How does a nanobody hold on to a surface where greasy side chains, charged groups and polar backbone all sit close together? Covering leucine and valine is favorable, but any polar group buried along the way gives up water and needs a new partner. That is the problem posed by this site on a putative nitroreductase from Dielma fastidiosa. All structures and effects here come from a computer model, and real binding may differ.

The target sequence: MENKQLLRAIKMRHSRRSFQDKMIPADMLVSAIDQINETAGLHIQLLLNNPEAFDSLKKSYGMFRGVRHLIALVGSSDDPYLYEKLGYYGEMLVLRATASNLATCWVGGTYSKNDCRCQLLPHEELVAVIAVGYGEETISMKEKVITSVIHRRHKTYAQCTKLEGTPPEWFKYGVEAALLAPSALNAQPVIFTWKASTAYASIPEKRKIEQVDLGIAKYHFELGAGCGEFGWGNHAGFTVNDNV

The starting nanobody, a VHH of 125 residues: QVQLVESGGGSVQAGGSLRLSCAASGSTSSIAYMGWFRQAPGKEREGVAALRSVDGKTYYADSVKGRFTVSLDNAKNTVYLQMNSLKPEDTALYYCAAPNGYSLYPLTPTNYNYWGQGTQVTVSA

Backbone model:
């Protein structure tokens, strides 16, 4: 999938919590999940037409309607960057789904091994779930209230940055893309720092779930900047690609 | 709900062939894989072969690779297991199965939710 389509998807994406009772075309998501799992050592799974898997989560039940398809974000607890990687690659799947006219929502909270009908091997952890489907054509009153609250709390460029000197334009474009990223509780905890001619991404580390938000924001920044990638971890620096 | 019905089992001499069929009915549009599993007396159930419905990708246990072939007839919602060059160690109860979703491990029994009754395959020396 081309970066131009993903940049459009960043702007079109918004969390939907009401879905049609309708099957989705899965081949693009399955192919992407295969590639991610193989290269990143993850166990992301797509659960189709499985409303019982969502109902077993016992979270945000009244906030969601019609969830039948899930992306289960699973990997090894032995990976020190597990939460961040699942945020990064989970958001890649969200933007690919969005580019294919599917609606999504990150389902927040803490998960146990039995909260979803996905497969968990020894030492594996279910970190998060993404609801996916065709959004209901009518936006519910609950969704309208949630959207209004999110817009009132949205952070600005200045609130998400720490600048020492004048950053290049790609840093600005990266931050602008990251400002459009979803985050747990709409907290937008990720700060982008320009210091010593290098970009850094960090979180306050008050909650482990912020590592997921860090991965999500890094992916959005990389798409917006268009010229490099962050390393894994809190306070990781951005490396500009030689051929850009 | 998905219902699975196996057929085609039987007795055969070593070196012979059998073709198993598994007809799926019910809510079949969401089936990610159709898998074949087997269980010999006193052993745990093991994966034999599977076919991923979205693109036709096939998976085989090492012990049957080159001898067994899994295929799908979409019009009939039927998966087949062609078993050639049968050996006595292939003697087992063979099950057809379908999971709730897509995973890395299509030959792992715990990934599967719907199971047939099983059909016996006996290979004599």
């Amino acid at each position: 999938m081309e970066n131009k389509q993903l940049l459009r998807a960043i702007k079109m994406r918004h969390s939907r919590r009401s879905f049609q009772d309708k099957m989705i075309p899965a081949d693009m998501l399955v192919s992407a999940i295969d590639q991610i799992n193989e290269t990143a050592g993850l166990h992301i799974q797509l659960l189709l037409n499985n409303p019982e898997a969502f109902d077993s989560l016992k979270k945000s039940y009244g906030m969601f309607r019609g969830v039948r398809h899930l992306i289960a974000l699973v990997g090894s607890s032995d990976d020190p960057y597990l939460y961040e990687k699942l945020g990064y690659y989970g958001e890649m799947l969200v933007l690919r789904a969005t580019a294919s006219n599917l609606a999504t929502c990150w389902v927040g909270g803490t998960y146990s091994k039995n909260d979803c009908r996905c497969q968990l091997l020894p030492h594996e952890e279910l970190v998060a779930v993404i609801a996916v489907g065709y959004g209901e054509e009518t936006i519910s009153m609950k969704e309208k209230v949630i959207t209004s609250v999110i817009h009132r709390r949205h952070k600005t460029y200045a609130q998400c940055t720490k600048l020492e000197g004048t950053p290049p334009e790609w840093f600005k474009y990266g931050v602008e893309a990251a400002l459009l990223a979803p985050s747990a509780l709409n907290a937008q905890p990720v700060i982008f720092t320009w210091k010593a001619s290098t970009a850094y991404a960090s979180i306050p580390e008050k909650r482990k779930i912020e590592q997921v938000d860090l991965g999500i924001a890094k992916y959005h920044f990389e798409l917006g900047a268009g010229c490099g990638e962050f390393g894994w971890g809190n306070h990781a620096g951005f490396t500009v690609n030689d051929n850009v | 709900q998905v219902q699975l019905v196996e057929s085609g089992g039987g007795s055969v001499q070593a070196g012979g062939s059998l073709r198993l069929s598994c007809a799926a009915s019910g809510s079949t549009s969401s089936i990610a894989y159709m898998g074949w599993f087997r269980q010999a007396p006193g052993k745990e159930r093991e994966g034999v072969a599977a076919l991923r419905s979205v693109d036709g990708k096939t998976y085989y246990a090492d012990s049957v690779k080159g001898r067994f072939t899994v295929s799908l007839d979409n019009a009939k919602n039927t998966v087949y297991l062609q078993m050639n060059s049968l050996k006595p160690e292939d003697t087992a109860l063979y099950y057809c199965a379908a999971p709730n979703g897509y995973s890395l491990y299509p030959l792992t029994p715990t990934n599967y939710n719907y199971w047939g009754q099983g059909t016996q395959v006996t290979v004599s020396a």

Numbering runs sequentially along each chain, with no antibody scheme. At the outset, the binder's CDR3 lies along target strand residues Q45 to L47 and the loops nearby, CDR2 meets the helix carrying D27, V30 and D34, and CDR1 reaches N49. Each trial changes the binder and is compared with the parent sequence, the best design so far. A variant is carried forward only if it improves on that parent.

What happens with Y102W and N111D? In CDR3, Y102 rests against target V30, L46 and L48 and forms a backbone hydrogen bond with L46, while N111 leans on target Q119.

Prediction: binding is much weaker, and the model cannot place the variant reliably. Tryptophan may be too bulky for the hydrophobic patch, or the new charge may be unwelcome. The pair does not tell us which.

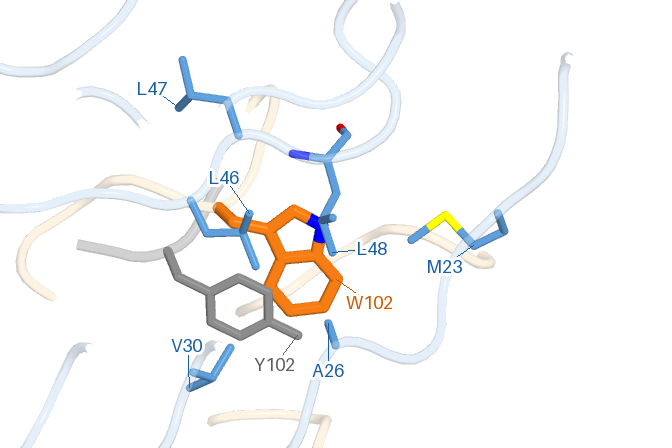
Y102W laid onto the parent's pose near target V30, L46 and L48, with the old side chain gray, the new one orange and target residues blue. These views use one predicted model apiece and draw its polar contacts as dashes; the description keeps to bonds found in a majority of the models.

What does Y105G do? This CDR3 tyrosine lies against target H43 and L121.

Prediction: the modelled binding weakens sharply, with no dependable pose. As this is a lone change, the tyrosine matters. Glycine probably both uncovers the surface under the ring and loosens the loop.

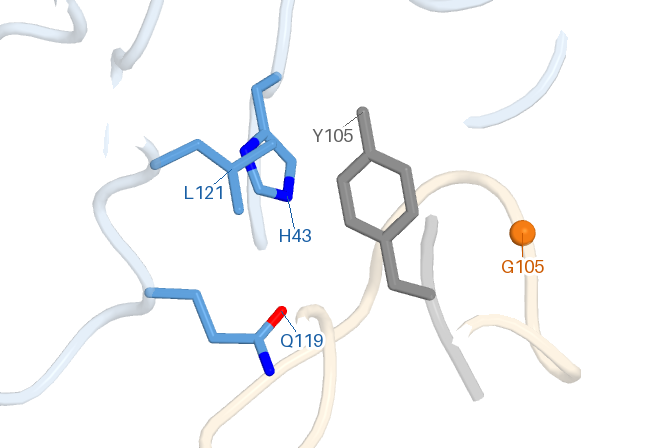
Y105G with target H43, Q119 and L121.

How do Y102F and L104Y fare together? Y102 covers the target's hydrophobic patch, and its neighbor L104 contacts target N37 and H43.

Prediction: much weaker binding is expected, and the complex becomes uncertain. Phenylalanine removes only a hydroxyl, but we cannot conclude that the hydroxyl is needed, because the larger ring at 104 could be responsible.

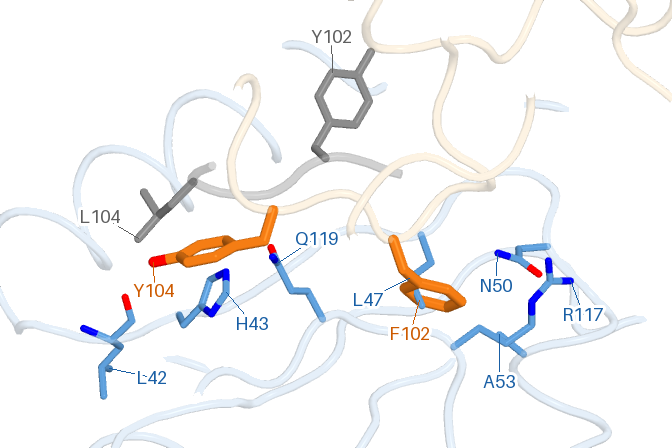
Y102F and L104Y laid onto the parent's pose, with target residues including H43, L47 and Q119.

What about S29E with Y102L? S29, in CDR1, only grazes target M23, whereas Y102 sits among target V30, L46 and L48.

Prediction: binding falls a long way, leaving no trustworthy pose. Leucine is hydrophobic but may not fill the space as a flat ring does. The added glutamate could also contribute.

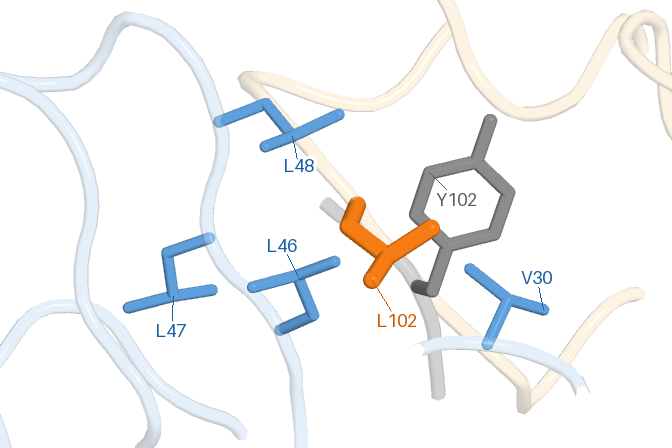
Y102L laid onto the parent's pose, with target V30, L46, L47 and L48.

Where do N100Q and N111D lead? In CDR3, N100 brushes target L47, L48 and R117, and N111 contacts target Q119.

Prediction: this variant binds far more weakly in the model, which finds no settled placement. N111D has now appeared in two weaker variants, making it a suspect, though never on its own.

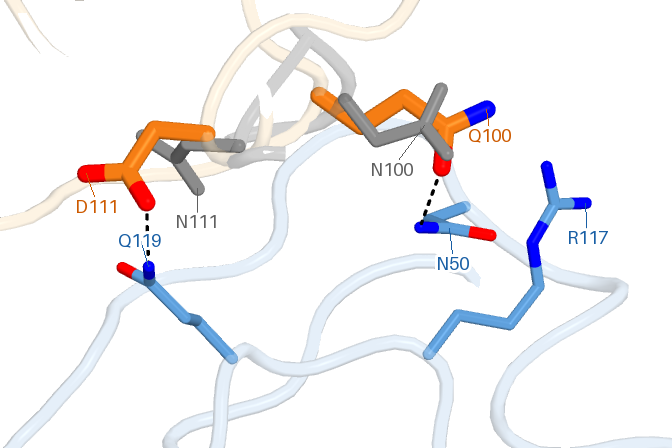
N100Q and N111D with target N50, R117 and Q119.

What follows from N111S and N113K? N111 lies against target Q119, and N113, further along CDR3, makes only slight contact with target R117.

Prediction: a large drop in binding, with the pose in doubt. Serine may be too short to reach the glutamine, and lysine would bring positive charge near an arginine. Either could explain it.

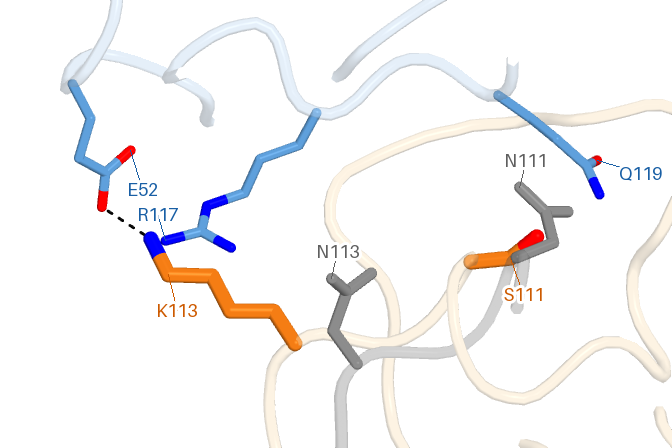
N111S and N113K with target E52, R117 and Q119.

What is the effect of G101Y? This CDR3 glycine skims target L46, L47 and L48.

Prediction: binding is weaker, and no reliable pose emerges. The leucines might seem inviting for a ring, but the loop probably runs too close to them to fit one.

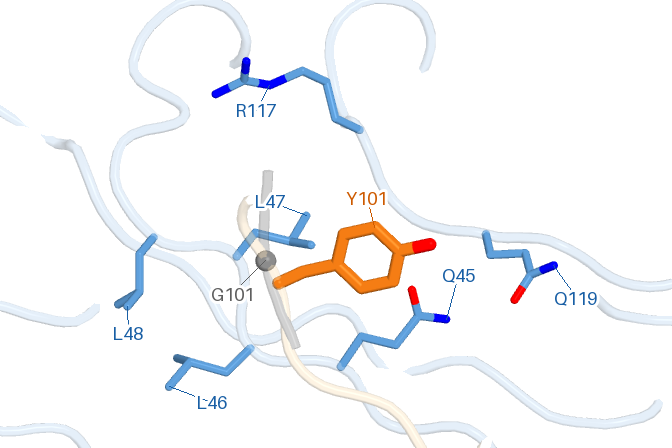
G101Y with target Q45 to L48, R117 and Q119.

How does the binder respond to S30N and S103L? Its CDR1 residue S30 touches target N49, while S103 in CDR3 hydrogen bonds to target H43 and Q119.

Prediction: computed binding is much weaker, and the docking is uncertain. Leucine cannot make side-chain hydrogen bonds and may crowd this polar spot, although its effect is entangled with that of S30N.

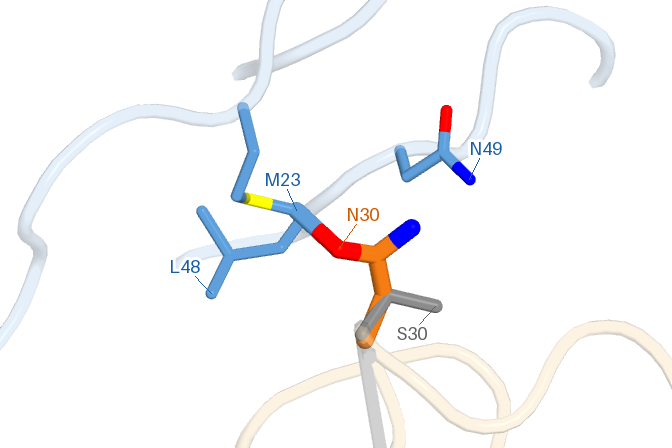
S30N with target M23, L48 and N49.

What does S103G do? It removes the side chain of the serine that hydrogen bonds to target H43 and Q119.

Prediction: binding is much stronger, and this variant becomes the parent sequence. G103 bonds to H43 through its backbone. Binder L104 leaves target N37 and H43 for Q119, the backbone of Y105 gains a hydrogen bond to Q119, and N100 gains one to the backbone of target L48. Binder R52 loses touch with target V30. Glycine likely lets the loop settle into a shape whose bonds more than repay those given up.

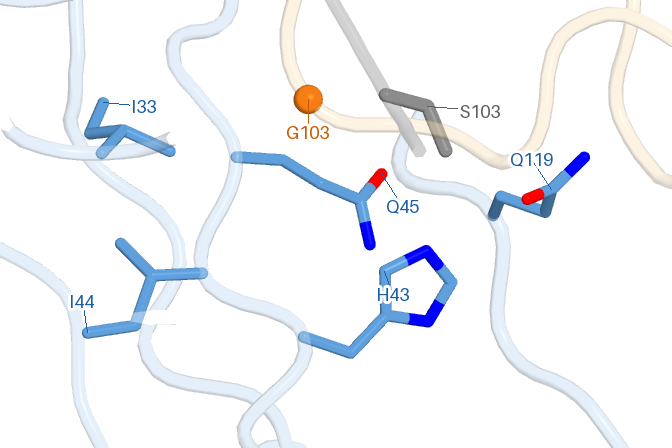
S103G with target I33, H43, I44, Q45 and Q119.

And G103H? The parent's glycine holds target H43 by a backbone hydrogen bond.

Prediction: the result is weaker binding, so glycine stays. Histidine keeps the H43 bond, adds hydrogen bonds to the backbone of target V30 and L46, and presses against V30, I33 and Q45. However, binder T108 loses both its backbone bond and its packing with target Q119. Making room for the ring may disturb the rest of the loop, a reminder that extra local contacts need not improve a design.

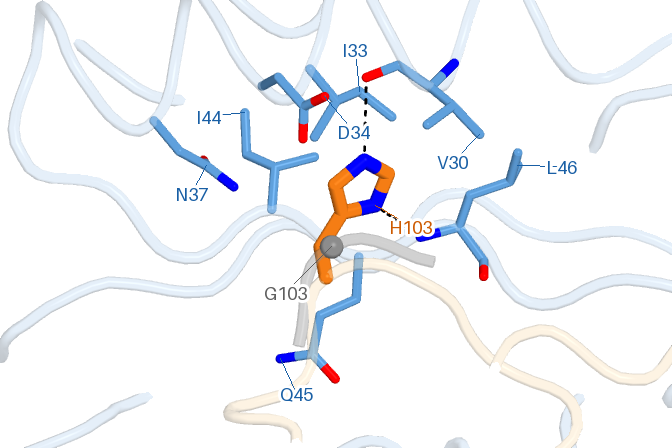
G103H with target residues including V30, I33, Q45 and L46.

What comes of A32G and G101S? A32, in CDR1, has no lasting contact with the target, and G101 lightly touches target L46 to L48.

Prediction: stronger binding is expected, and both changes enter the parent sequence. S101 nestles against target L47, while G32 remains out of contact. Binder R52 and V54 now meet target V30, and L104 meets Q45. The hydrogen bonds from binder N100 and N111 to the backbone of target L48 and C118, respectively, disappear. Serine may fit where tyrosine was too large, but G32 could also help by reshaping the loops.

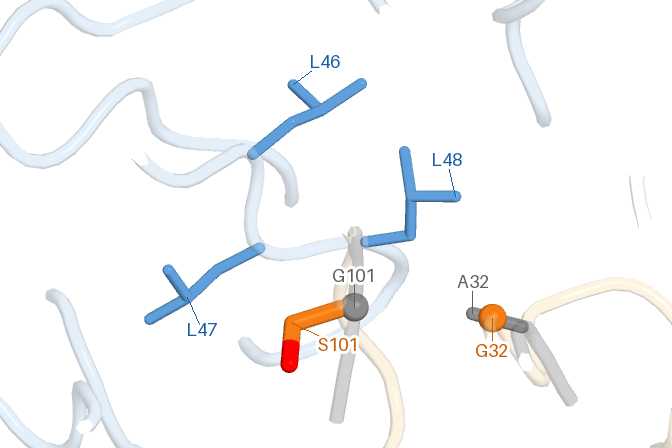
G101S and A32G with target L46, L47 and L48.

How do P99V and N100E perform? In CDR3, P99 makes no consistent target contact, and N100 pairs backbone to backbone with target L48.

Prediction: binding strengthens, and the parent sequence takes on both changes. E100 keeps the backbone pairing, lies against target L48 and N49, hydrogen bonds to N49 and forms a salt bridge with R117. Binder S101 trades its L47 contact for a hydrogen bond to the R117 backbone, and N111 bonds to target Q119. Binder R52 and L104 ease away from target V30 and Q45. The charge pairing is a plausible cause, though V99, still out of contact, may help by lifting proline's backbone constraint.

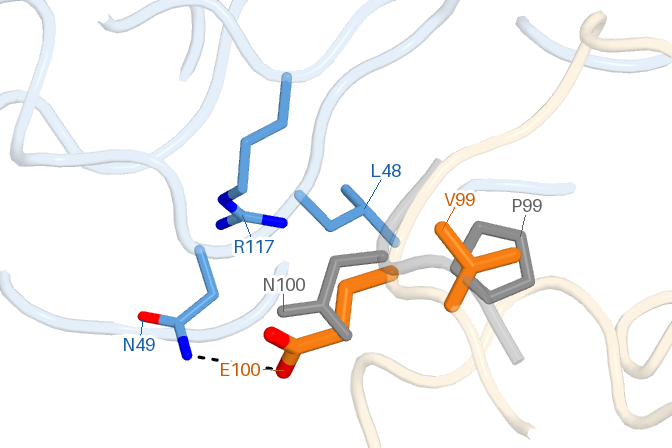
N100E and P99V with target L48, N49 and R117.

What happens with S29V and R52E? S29 is at the fringe of target M23, and R52, in CDR2, forms a salt bridge with target D34.

Prediction: modelled binding is far weaker, with no convincing pose. The charge reversal would set one carboxylate against another. That repulsion is the likelier cause, although S29V is not separately tested.

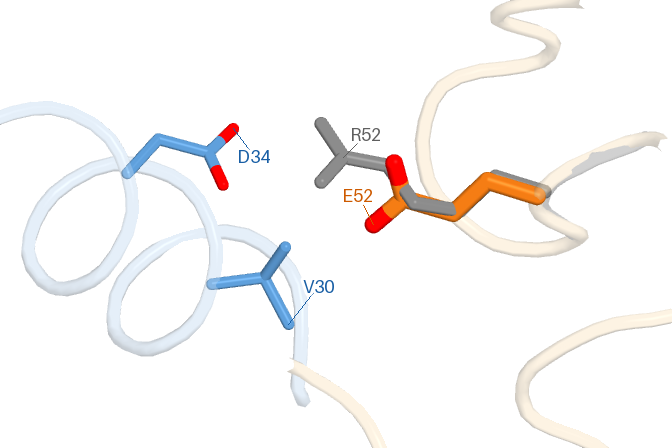
R52E laid onto the parent's pose, with target V30 and D34.

What does E100Q do? The glutamate engages target L48 and N49 and makes the salt bridge to R117.

Prediction: binding weakens, and the parent keeps E100. Glutamine preserves the backbone bond and packing with L48, but offers R117 only a hydrogen bond and lets go of N49. Binder N111 also loses its bond to target Q119. Since the two side chains are nearly the same size, this single change suggests that the negative charge matters.

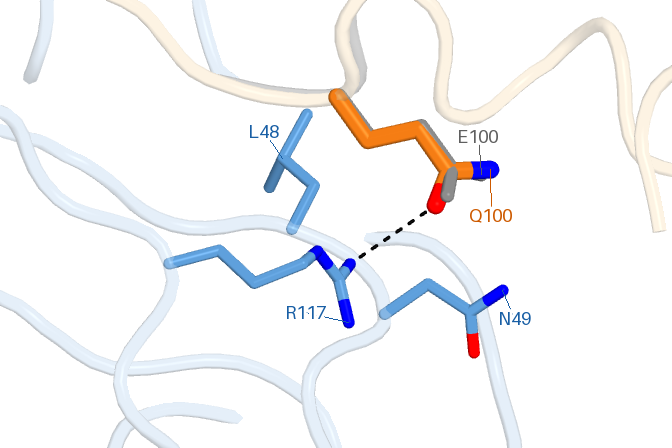
E100Q with target L48, N49 and R117.

How do G103D and L104F work out? G103 has its backbone bond to target H43, while L104 by now only brushes target H43, Q45 and Q119.

Prediction: there is a steep loss of binding, and the placement is unreliable. Aspartate would stiffen the glycine position and add negative charge in the vicinity of target D34. Phenylalanine may crowd the loop as well.

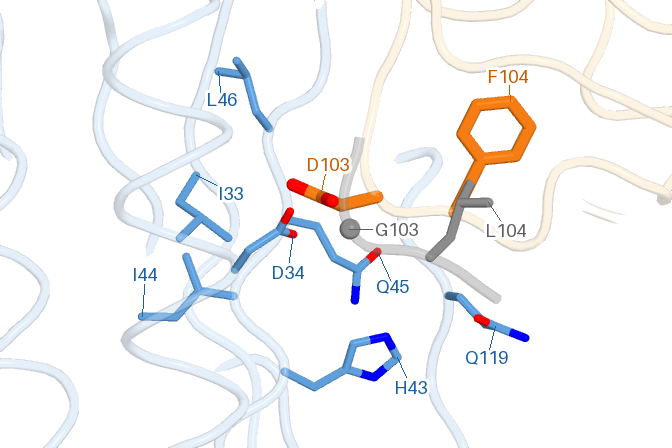
G103D and L104F with target residues including D34, H43, Q45 and Q119.

What about S30G? In the current parent, this CDR1 serine makes only glancing contact with target M23, L48 and N49.

Prediction: binding is essentially unchanged, and the serine is retained. Glycine keeps the same light contacts, suggesting that the side chain adds little. The salt bridge from binder E100 to target R117 also drops out, and the contacts do not explain why that costs so little.

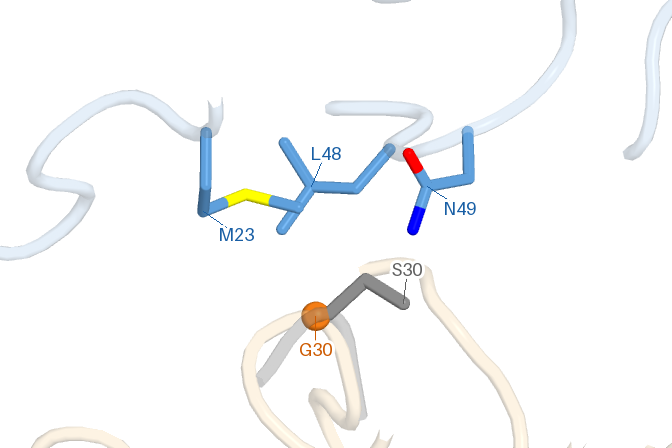
S30G with target M23, L48 and N49.

What results from Y102N and N113Q? Y102 still lies on target V30, L46 and L48, with its backbone bonded to L46, and N113 grazes target R117.

Prediction: much weaker binding, without a credible pose. A small polar amide is probably a poor cover for the hydrophobic patch, though N113Q may share the blame.

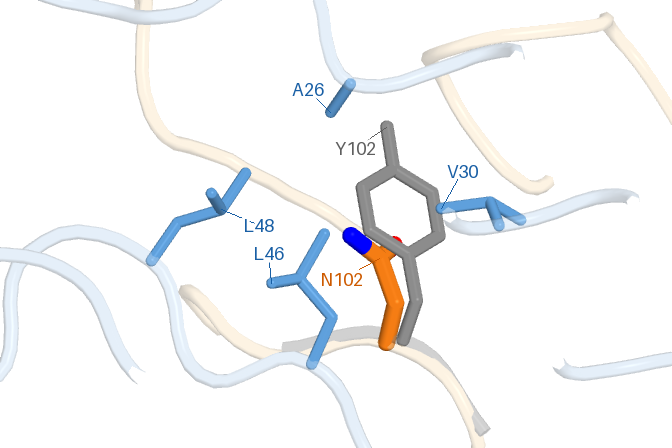
Y102N with target A26, V30, L46 and L48.

The best design overall carries A32G, P99V, N100E, G101S and S103G. Its predicted binding is much stronger than that of the start, and the model is confident about its interface.

Its sequence: QVQLVESGGGSVQAGGSLRLSCAASGSTSSIGYMGWFRQAPGKEREGVAALRSVDGKTYYADSVKGRFTVSLDNAKNTVYLQMNSLKPEDTALYYCAAVESYGLYPLTPTNYNYWGQGTQVTVSA

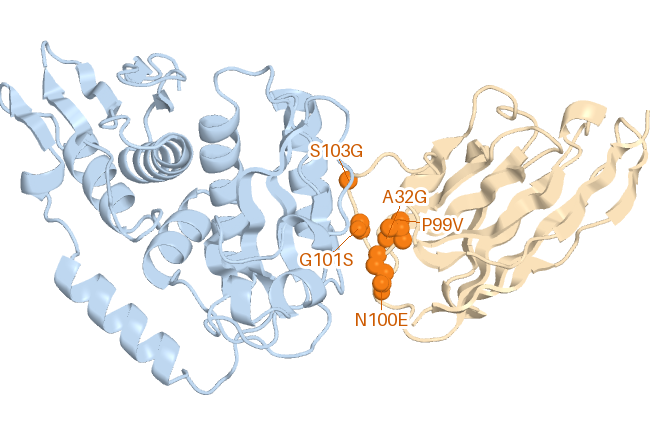
The whole final complex, with the target pale blue, the binder pale orange and side chains that differ from the start as orange spheres.

For this target, the predictions favor a CDR3 that lies close enough to bond through its own backbone, with binder positions 100, 102, 103 and 105 reaching target L48, L46, H43 and Q119, respectively. Tyrosine at 102 covers the V30, L46 and L48 patch. Every variant replacing it is predicted to bind much more weakly, although each carries a second change. Tyrosine at 105 covers target H43, Q119 and L121, and removing that ring is costly by itself. Between these rings, glycine is preferred at 103, and a small residue such as serine suits 101.

Around that core, the predictions favor matched charges and polar partners: glutamate at binder 100 for target R117 and N49, arginine at 52 for target D34, and asparagine at 111 for target Q119. Binder V54 adds packing against target D27 and V30, while position 30 accepts serine or glycine. The models argue against bulk at 101 or 103 and against neutralizing 100. Less certainly, since these come only in paired changes, they also discourage an acid at 52 or 111 and an aromatic ring at 104.